The target was a helix-turn-helix domain-containing protein from Morganellaceae, possibly just one domain of it.

Target sequence: MRSENEINCTQDLNKKLGLFLRENRLKVNLTGKELGRLMHVSQQQVSRYEAGVTNLTISQLNQYLMVLGISWQDLVRNVIEEDNWEFIFNRHLP

Starting binder: SINEKVEELLEKVKNGTLSASDIQALRKMVEAKLKAAGTESGKRYEKKFDKMFNMLEKMHADPSTSPITLYAHVAIIQYMIEKAEERLAAEQ

Predicted starting complex, target first:
């Protein structure tokens, strides 16, 4: 069911999501190492999430938001577009 | 209002009390507003919301769906209502 356009939109969404998460981590003065401790993942895995090269599950994304103190509404407003919204669910659901 | 209903759904997801009738009520309110617009944009949004609400209803009916997933999906619907209202108002 996935077209090449949907695959590209998914990769763009991962990049936008990673950038958004990194920017917000920096706003609260957390290093990738410190965030990794809070999320129980390595600093390298934090870097991969923020570079948009690996997928976060919905649960991991929620944990990231909780640690950073940002809402789902903030994430949606800054990352989701009218024509790519469903990819967050189709890729992050088990 | 639609905005008040969406906020109600978000709270009910957090409290674990969201019902199928809550979702249907919001769906009907959104559909009525889009049909009242009577424009090509309104028709395109009708299709987008139909898909979004179909997904929400399916997720809600599936006992394996986490409340986090439901909350995120309702938050996306909330955003899309805001965008639809902005687009339709700009076309007035």
């Amino acid at each position: 069911m996935r077209s090449e356009n949907e695959i590209n939109c998914t990769q763009d969404l991962n990049k936008k999501l990673g950038l958004f998460l990194r920017e917000n981590r920096l706003k609260v003065n957390l290093t990738g190492k410190e965030l990794g401790r809070l999320m129980h993942v390595s600093q390298q895995q934090v870097s991969r999430y923020e570079a948009g090269v690996t997928n976060l599950t919905i649960s991991q994304l929620n944990q990231y938001l909780m640690v950073l103190g940002i809402s789902w509404q903030d994430l949606v407003r800054n990352v989701i577009e009218e024509d790519n919204w469903e990819f967050i669910f189709n890729r992050h659901l088990p | 209002s639609i905005n008040e209903k969406v906020e109600e759904l978000l709270e009910k997801v957090k409290n674990g009390t969201l019902s199928a009738s809550d979702i249907q009520a919001l769906r009907k309110m959104v559909e009525a507003k889009l049909k009242a617009a009577g424009t090509e944009s309104g028709k395109r949004y009708e299709k987008k919301f139909d898909k979004m609400f179909n997904m929400l209803e399916k997720m809600h009916a599936d006992p394996s769906t986490s409340p986090i997933t439901l909350y995120a999906h309702v938050a996306i619907i909330q955003y899309m209502i805001e965008k639809a209202e902005e687009r339709l108002a700009a076309e007035q």

All structures and outcomes here were computed, so every verdict is a prediction and not an assay result.

Round 1 changed I to L at position 76 and Y to Q at position 79, both in the binder's helix 4. I76 had rested against the target's V76, W85 and F89, while Y79 lay across target V76, R77 and I80 and hydrogen-bonded to the I80 backbone. The binder bearing both changes was predicted to underperform the starting design, which stayed the working design. It docked differently, with L76 adding target Q73 to the old contacts and Q79 only grazing target W72 and Q73. Losing the ring and its hydrogen bond may have hurt, though the leucine could share the blame.

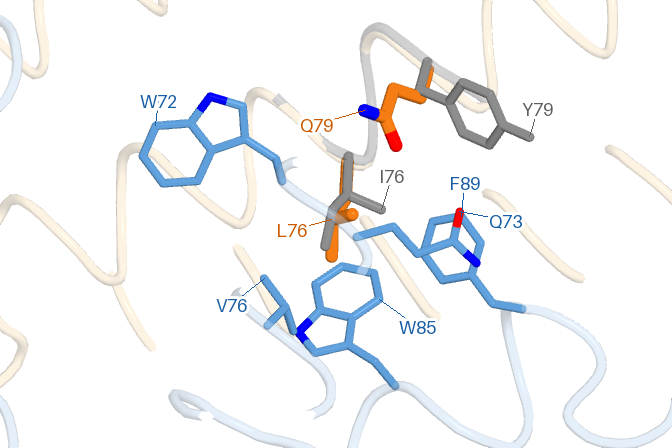
I to L at 76 and Y to Q at 79 near target W72, Q73, V76, W85 and F89, with the old binder laid onto the new pose (old side chains gray, new ones orange, target residues blue). Only one of the repeated predictions is pictured each time, with dashes for its possible hydrogen bonds; only those that persist from model to model count as bonds in the text.

Round 2 changed I to F at position 76 and E to Q at position 82. I76 had filled the target's V76/W85/F89 patch, and binder E82 had a salt bridge to target R77. The way I saw it, this was a large loss for predicted binding. No reliable pose emerged. Phenylalanine may have been too bulky, and neutral glutamine could not keep the salt bridge, but the two effects were inseparable.

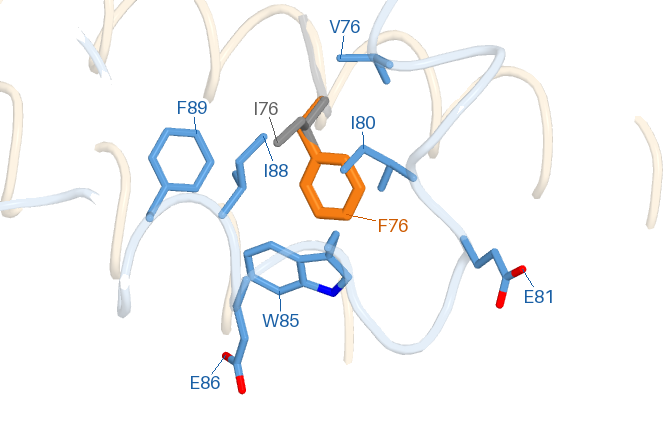
I to F at 76, laid onto the earlier pose, near target V76, W85 and F89.

Round 3 changed M to P at position 52 in helix 3, where the methionine leaned on target W85. Built from the working design, this variant was the much weaker binder in the prediction. P52 made no consistent target contact, the pose moved, and binder M80 came away from target E82. Proline lacks the backbone NH that a helix needs, so it probably distorted helix 3 as well as removing a greasy contact.

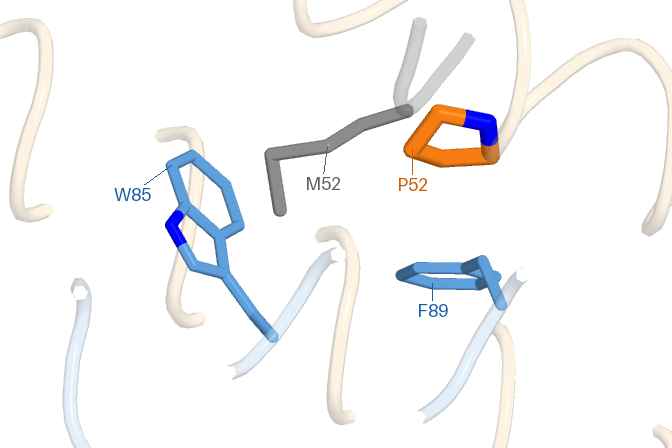
M to P at 52, with target W85 and F89.

Round 4 changed I to V at position 76, the residue facing target V76, W85 and F89. Predicted binding was far worse than that of the working design, and the complex could not be placed with confidence. Valine is one carbon shorter, so my guess was that, with these particular neighbors, it left the hydrophobic patch underfilled.

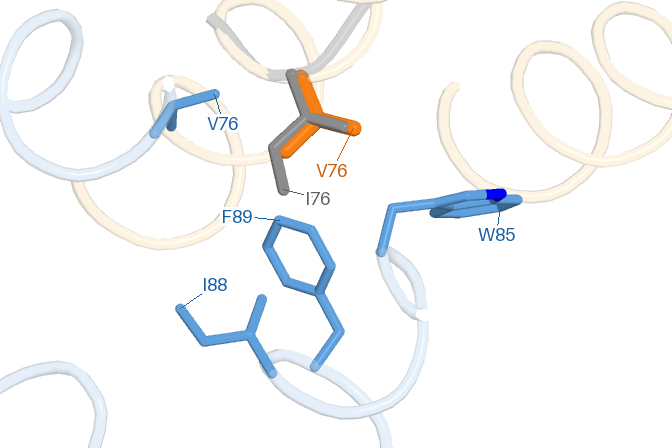
I to V at 76, laid onto the earlier pose, near target V76, W85, I88 and F89.

Round 5 changed Y to R at position 45 and T to Y at position 69. Y45, in helix 3, had lain against target E82 and hydrogen-bonded to it, while T69, in helix 4, touched target F89 and L93. The computed binding outlook was strongly negative, with no dependable pose. Arginine could in principle pair with glutamate but lacks tyrosine's ring, and a tyrosine at 69 may have needed too much room. Either could have been responsible.

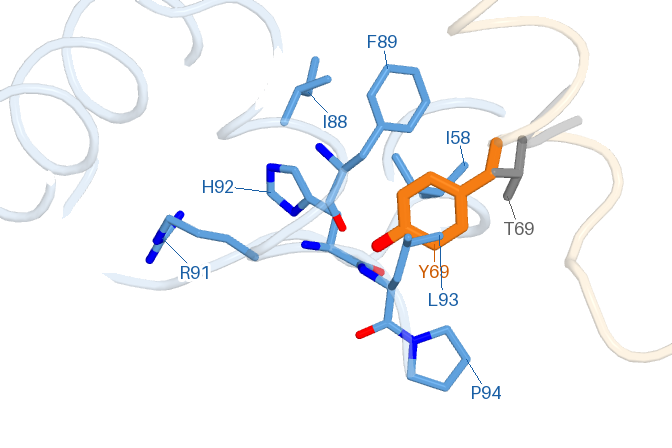
T to Y at 69, laid onto the earlier pose, near target I58, F89 and L93.

Round 6 changed K to P at position 83 in helix 4, where the lysine only brushed target E82. The binder bearing it was predicted to underperform the working design by a wide margin, and its docking was uncertain. So faint a contact did not explain this. Proline may have disrupted the helix, or the positive charge may have mattered.

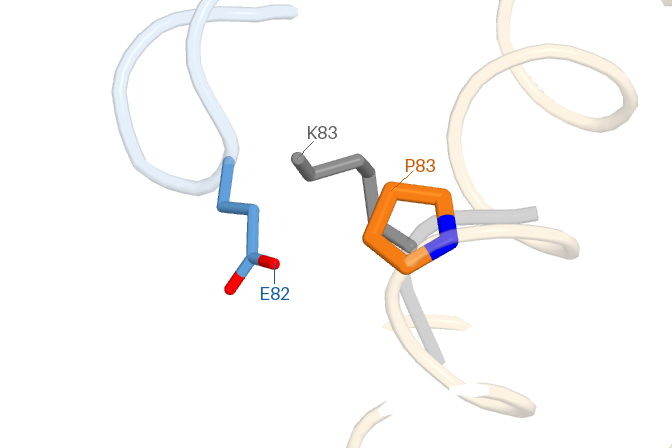
K to P at 83, laid onto the earlier pose, beside target E82.

Round 7 changed K to F at position 83, replacing the same lysine at the fringe of target E82. I read this as a large loss for predicted binding, again without a trustworthy pose. Phenylalanine fits helices well enough, so backbone damage was unlikely to be the whole story here. Both substitutions removed a positive charge near an acidic target loop, which suggested an electrostatic role.

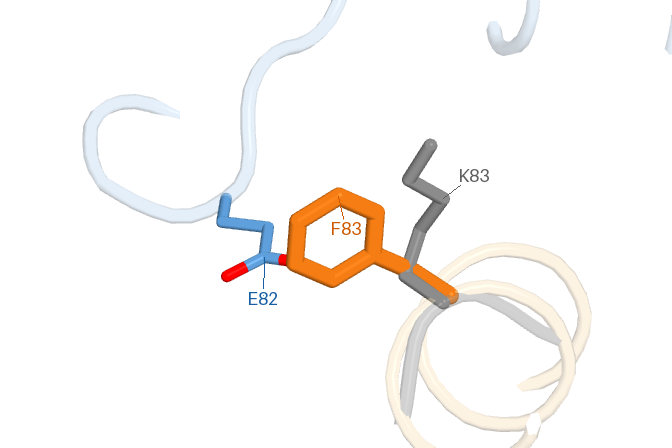
K to F at 83, laid onto the earlier pose, beside target E82.

Round 8 changed I to N at position 68, near the start of helix 4, where isoleucine contacted target I58, N62 and W72. This variant was the stronger binder in the prediction and became the working design. N68 kept only the contact with target N62. A smaller side chain may have let the helix settle better, but the contacts alone did not account for the gain.

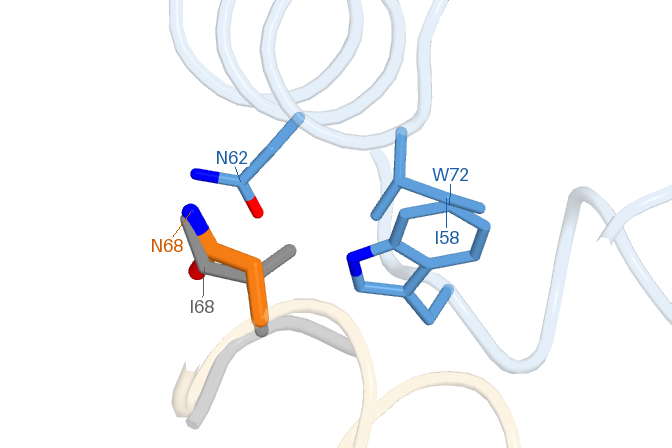
I to N at 68, with target I58, N62 and W72.

Round 9 changed Y to A at position 45 and H to I at position 73. Y45 had supplied its hydrogen bond to target E82, and H73, in helix 4, sat against target W85 and F89. Modelled binding was far worse than that of the working design, with no convincing pose. Alanine could not make that hydrogen bond, and branched isoleucine may have fitted poorly against the two rings. Neither was tested alone.

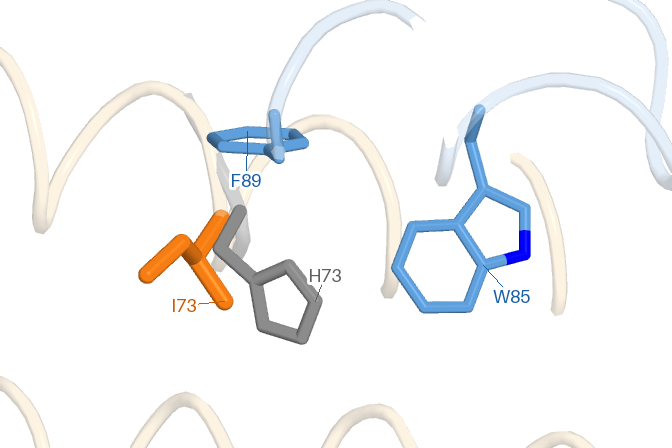
H to I at 73, with target W85 and F89.

Round 10 changed Y to R at position 71 in helix 4, where the tyrosine lay against target W72. The predicted binding outlook was negative. R71 still reached that tryptophan, so the contacts gave no clear explanation. A rigid aromatic ring probably suited the indole better than a flexible, charged chain did.

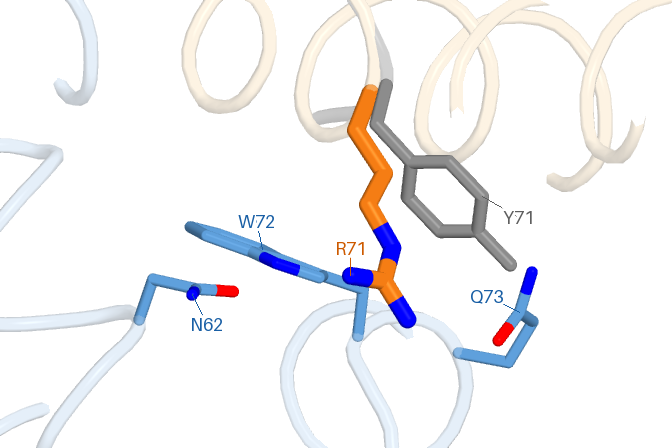
Y to R at 71, with target N62, W72 and Q73.

Round 11 changed K to Y at position 51 and N to W at position 68. K51, in helix 3, had only skimmed target W85 and E86, and N68 touched target N62. The binder bearing the pair was predicted to fall far short of the working design and found no reliable pose. Tryptophan may have crowded position 68, though losing the lysine near an acidic residue could also have counted.

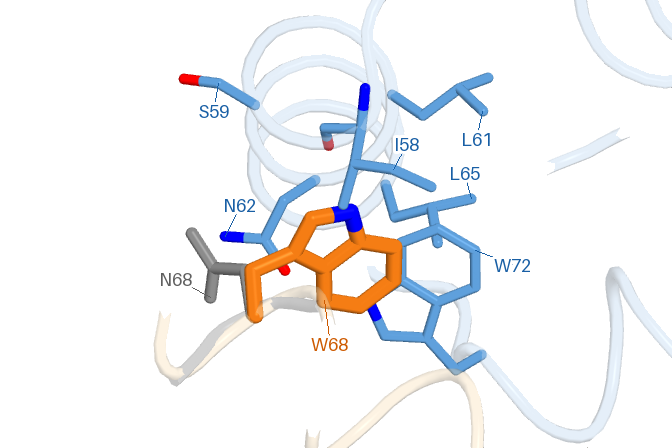
N to W at 68, laid onto the earlier pose, near target I58, N62, L65 and W72.

Round 12 changed K to G at position 48 and M to Q at position 55, both in helix 3. K48 had formed salt bridges with target E82 and D83, and M55 rested on target W85. As I saw it, this was a major loss for modelled binding, and the docking was unresolved. Glycine gave up the charge and tends to loosen helices, while glutamine is a polar partner for a greasy ring. Both plausibly contributed.

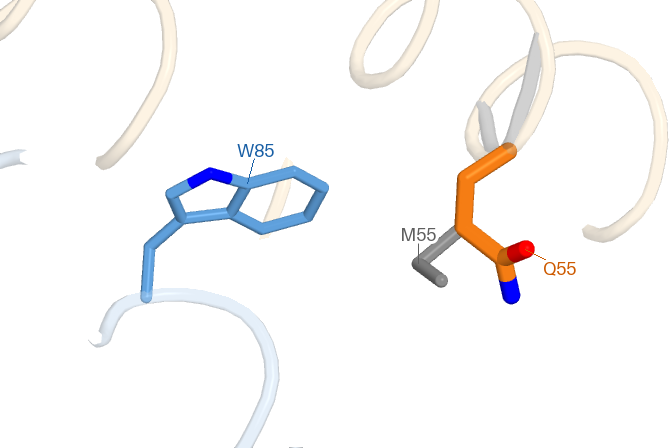
M to Q at 55, laid onto the earlier pose, beside target W85.

Round 13 changed Y to F at position 45 and M to R at position 80 in helix 4. Both old residues had pressed against target E82, with Y45 also hydrogen-bonding to it. The variant came out as the much weaker predicted binder, with no credible pose. Phenylalanine lacked the hydrogen-bonding hydroxyl, and arginine may have put a charge where methionine's nonpolar bulk was needed. I could not tell which mattered more.

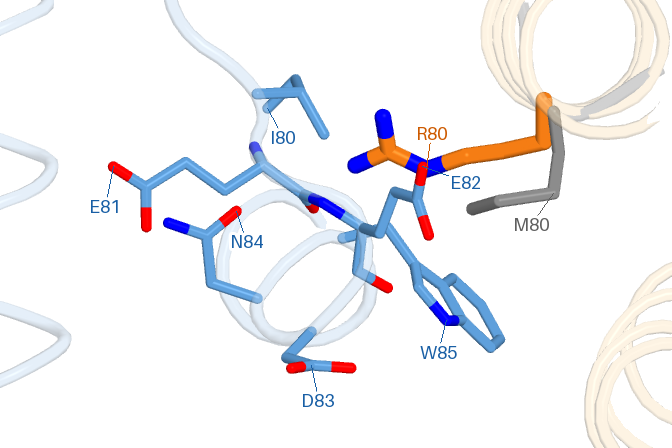
M to R at 80, laid onto the earlier pose, near target I80, E82, D83 and W85.

Round 14 changed K to A at position 48 and M to L at position 52. K48 had bridged to target E82 and D83, and M52 leaned on target W85. Predicted binding was far worse than that of the working design. L52 still met that tryptophan, whereas A48 merely grazed it and made no salt bridges. The lost charge pairing was my main suspect, although leucine's different shape was not ruled out.

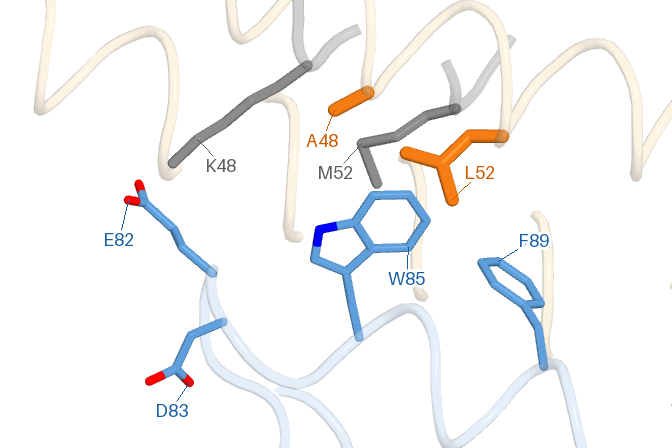
K to A at 48 and M to L at 52, with target E82, D83, W85 and F89.

Round 15 changed A to V at position 75 and I to V at position 76, both in helix 4. A75 had made only glancing contact with target W72, Q73 and V76, and I76 sat on target V76, W85 and F89. The computed binding outlook was positive, and this became the working design, with N68 retained. V75 now fitted snugly against its three partners, and binder V76 kept all of isoleucine's contacts. Extra bulk at 75 may have offset the trim at 76 that fared badly in round 4, but position 68 also differed between those rounds.

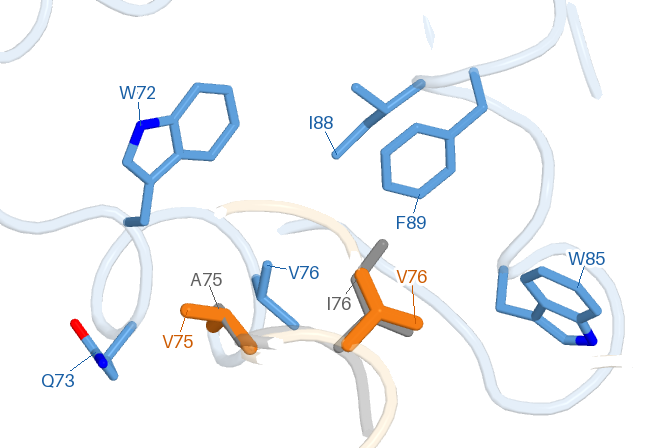
A to V at 75 and I to V at 76, with target W72, Q73, V76, W85 and F89.

Round 16 changed A to I at position 72 and Y to P at position 79, both in helix 4. A72 had nestled against target W72 and F89, and Y79 touched target V76 and R77 while hydrogen-bonding to the I80 backbone. The binder bearing both was predicted to underperform the working design badly. The pose shifted, leaving I72 against target I58 and W72, and P79 against target Q73 and V76. Binder K48 traded its salt bridges for plain contacts with target E82 and W85, and binder F49 replaced K51 against that tryptophan. Crowding at 72, a proline kink or the lost hydrogen bond could each have caused this.

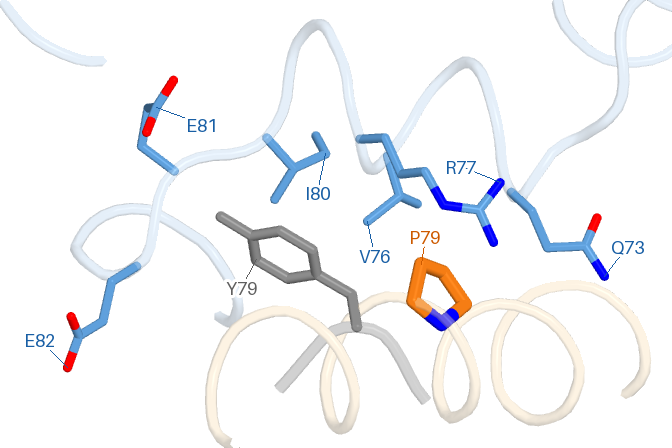
Y to P at 79, with target Q73, V76, R77 and I80.

Round 17 changed N to V at position 68 and H to A at position 73. N68 had touched target N62, and H73 lay against target W85 and F89. To my eye, this was a gain for predicted binding, and both changes were kept. V68 reached target I58, N62 and W72, A73 touched only target F89, and binder K48 lost its salt bridge to target D83. Valine may have restored hydrophobic contact with less bulk than the original isoleucine, while alanine may have made room for the target's rings. Neither could be credited alone.

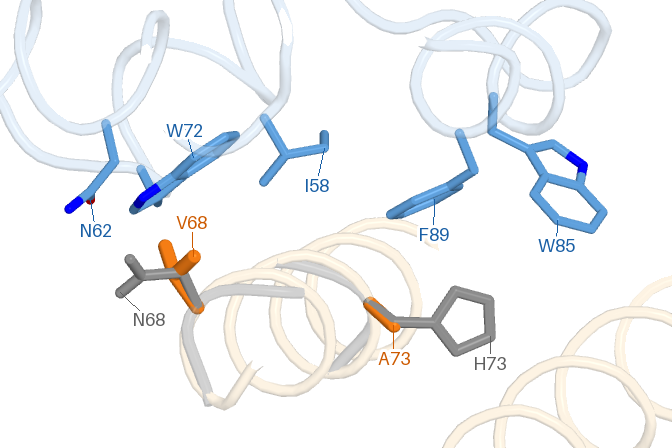
N to V at 68 and H to A at 73, with target I58, N62, W72, W85 and F89.

That made the round 17 design the best overall, carrying V68, A73, V75 and V76. It was predicted to bind far better than the starting design, with a confidently modelled interface.

Final binder: SINEKVEELLEKVKNGTLSASDIQALRKMVEAKLKAAGTESGKRYEKKFDKMFNMLEKMHADPSTSPVTLYAAVVVIQYMIEKAEERLAAEQ

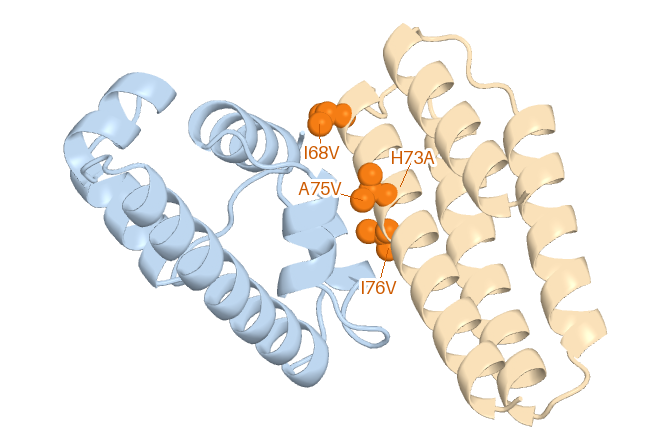
The whole final complex, with the target pale blue, the binder pale orange and the side chains that differ from the start as orange spheres.

Overall, the predictions favored compact nonpolar side chains along the binder's helix 4, facing the target's hydrophobic and aromatic residues. Binder V68 met target I58, N62 and W72, the alanines at 72 and 73 sat against target F89, and the valines at 75 and 76 together covered target W72, Q73, V76, W85 and F89. Valine at 76 was favored only in designs that also had valine at 75. From helix 3, methionines at 52, 55 and 59 covered target W85 and F89.

Around that core, the favored designs kept an aromatic ring at binder 71 against target W72, and a tyrosine at 79 hydrogen-bonded to the target's I80 backbone. They met target E82 with binder Y45, K48 and M80, with K83 also retained, and paired binder K51 with target E86 and binder E82 with target R77. The predictions argued against prolines in either helix, large rings at 68, 69 or 76, and removing the lysines near the acidic loop or the hydroxyl at 45, although much of that evidence came from paired changes.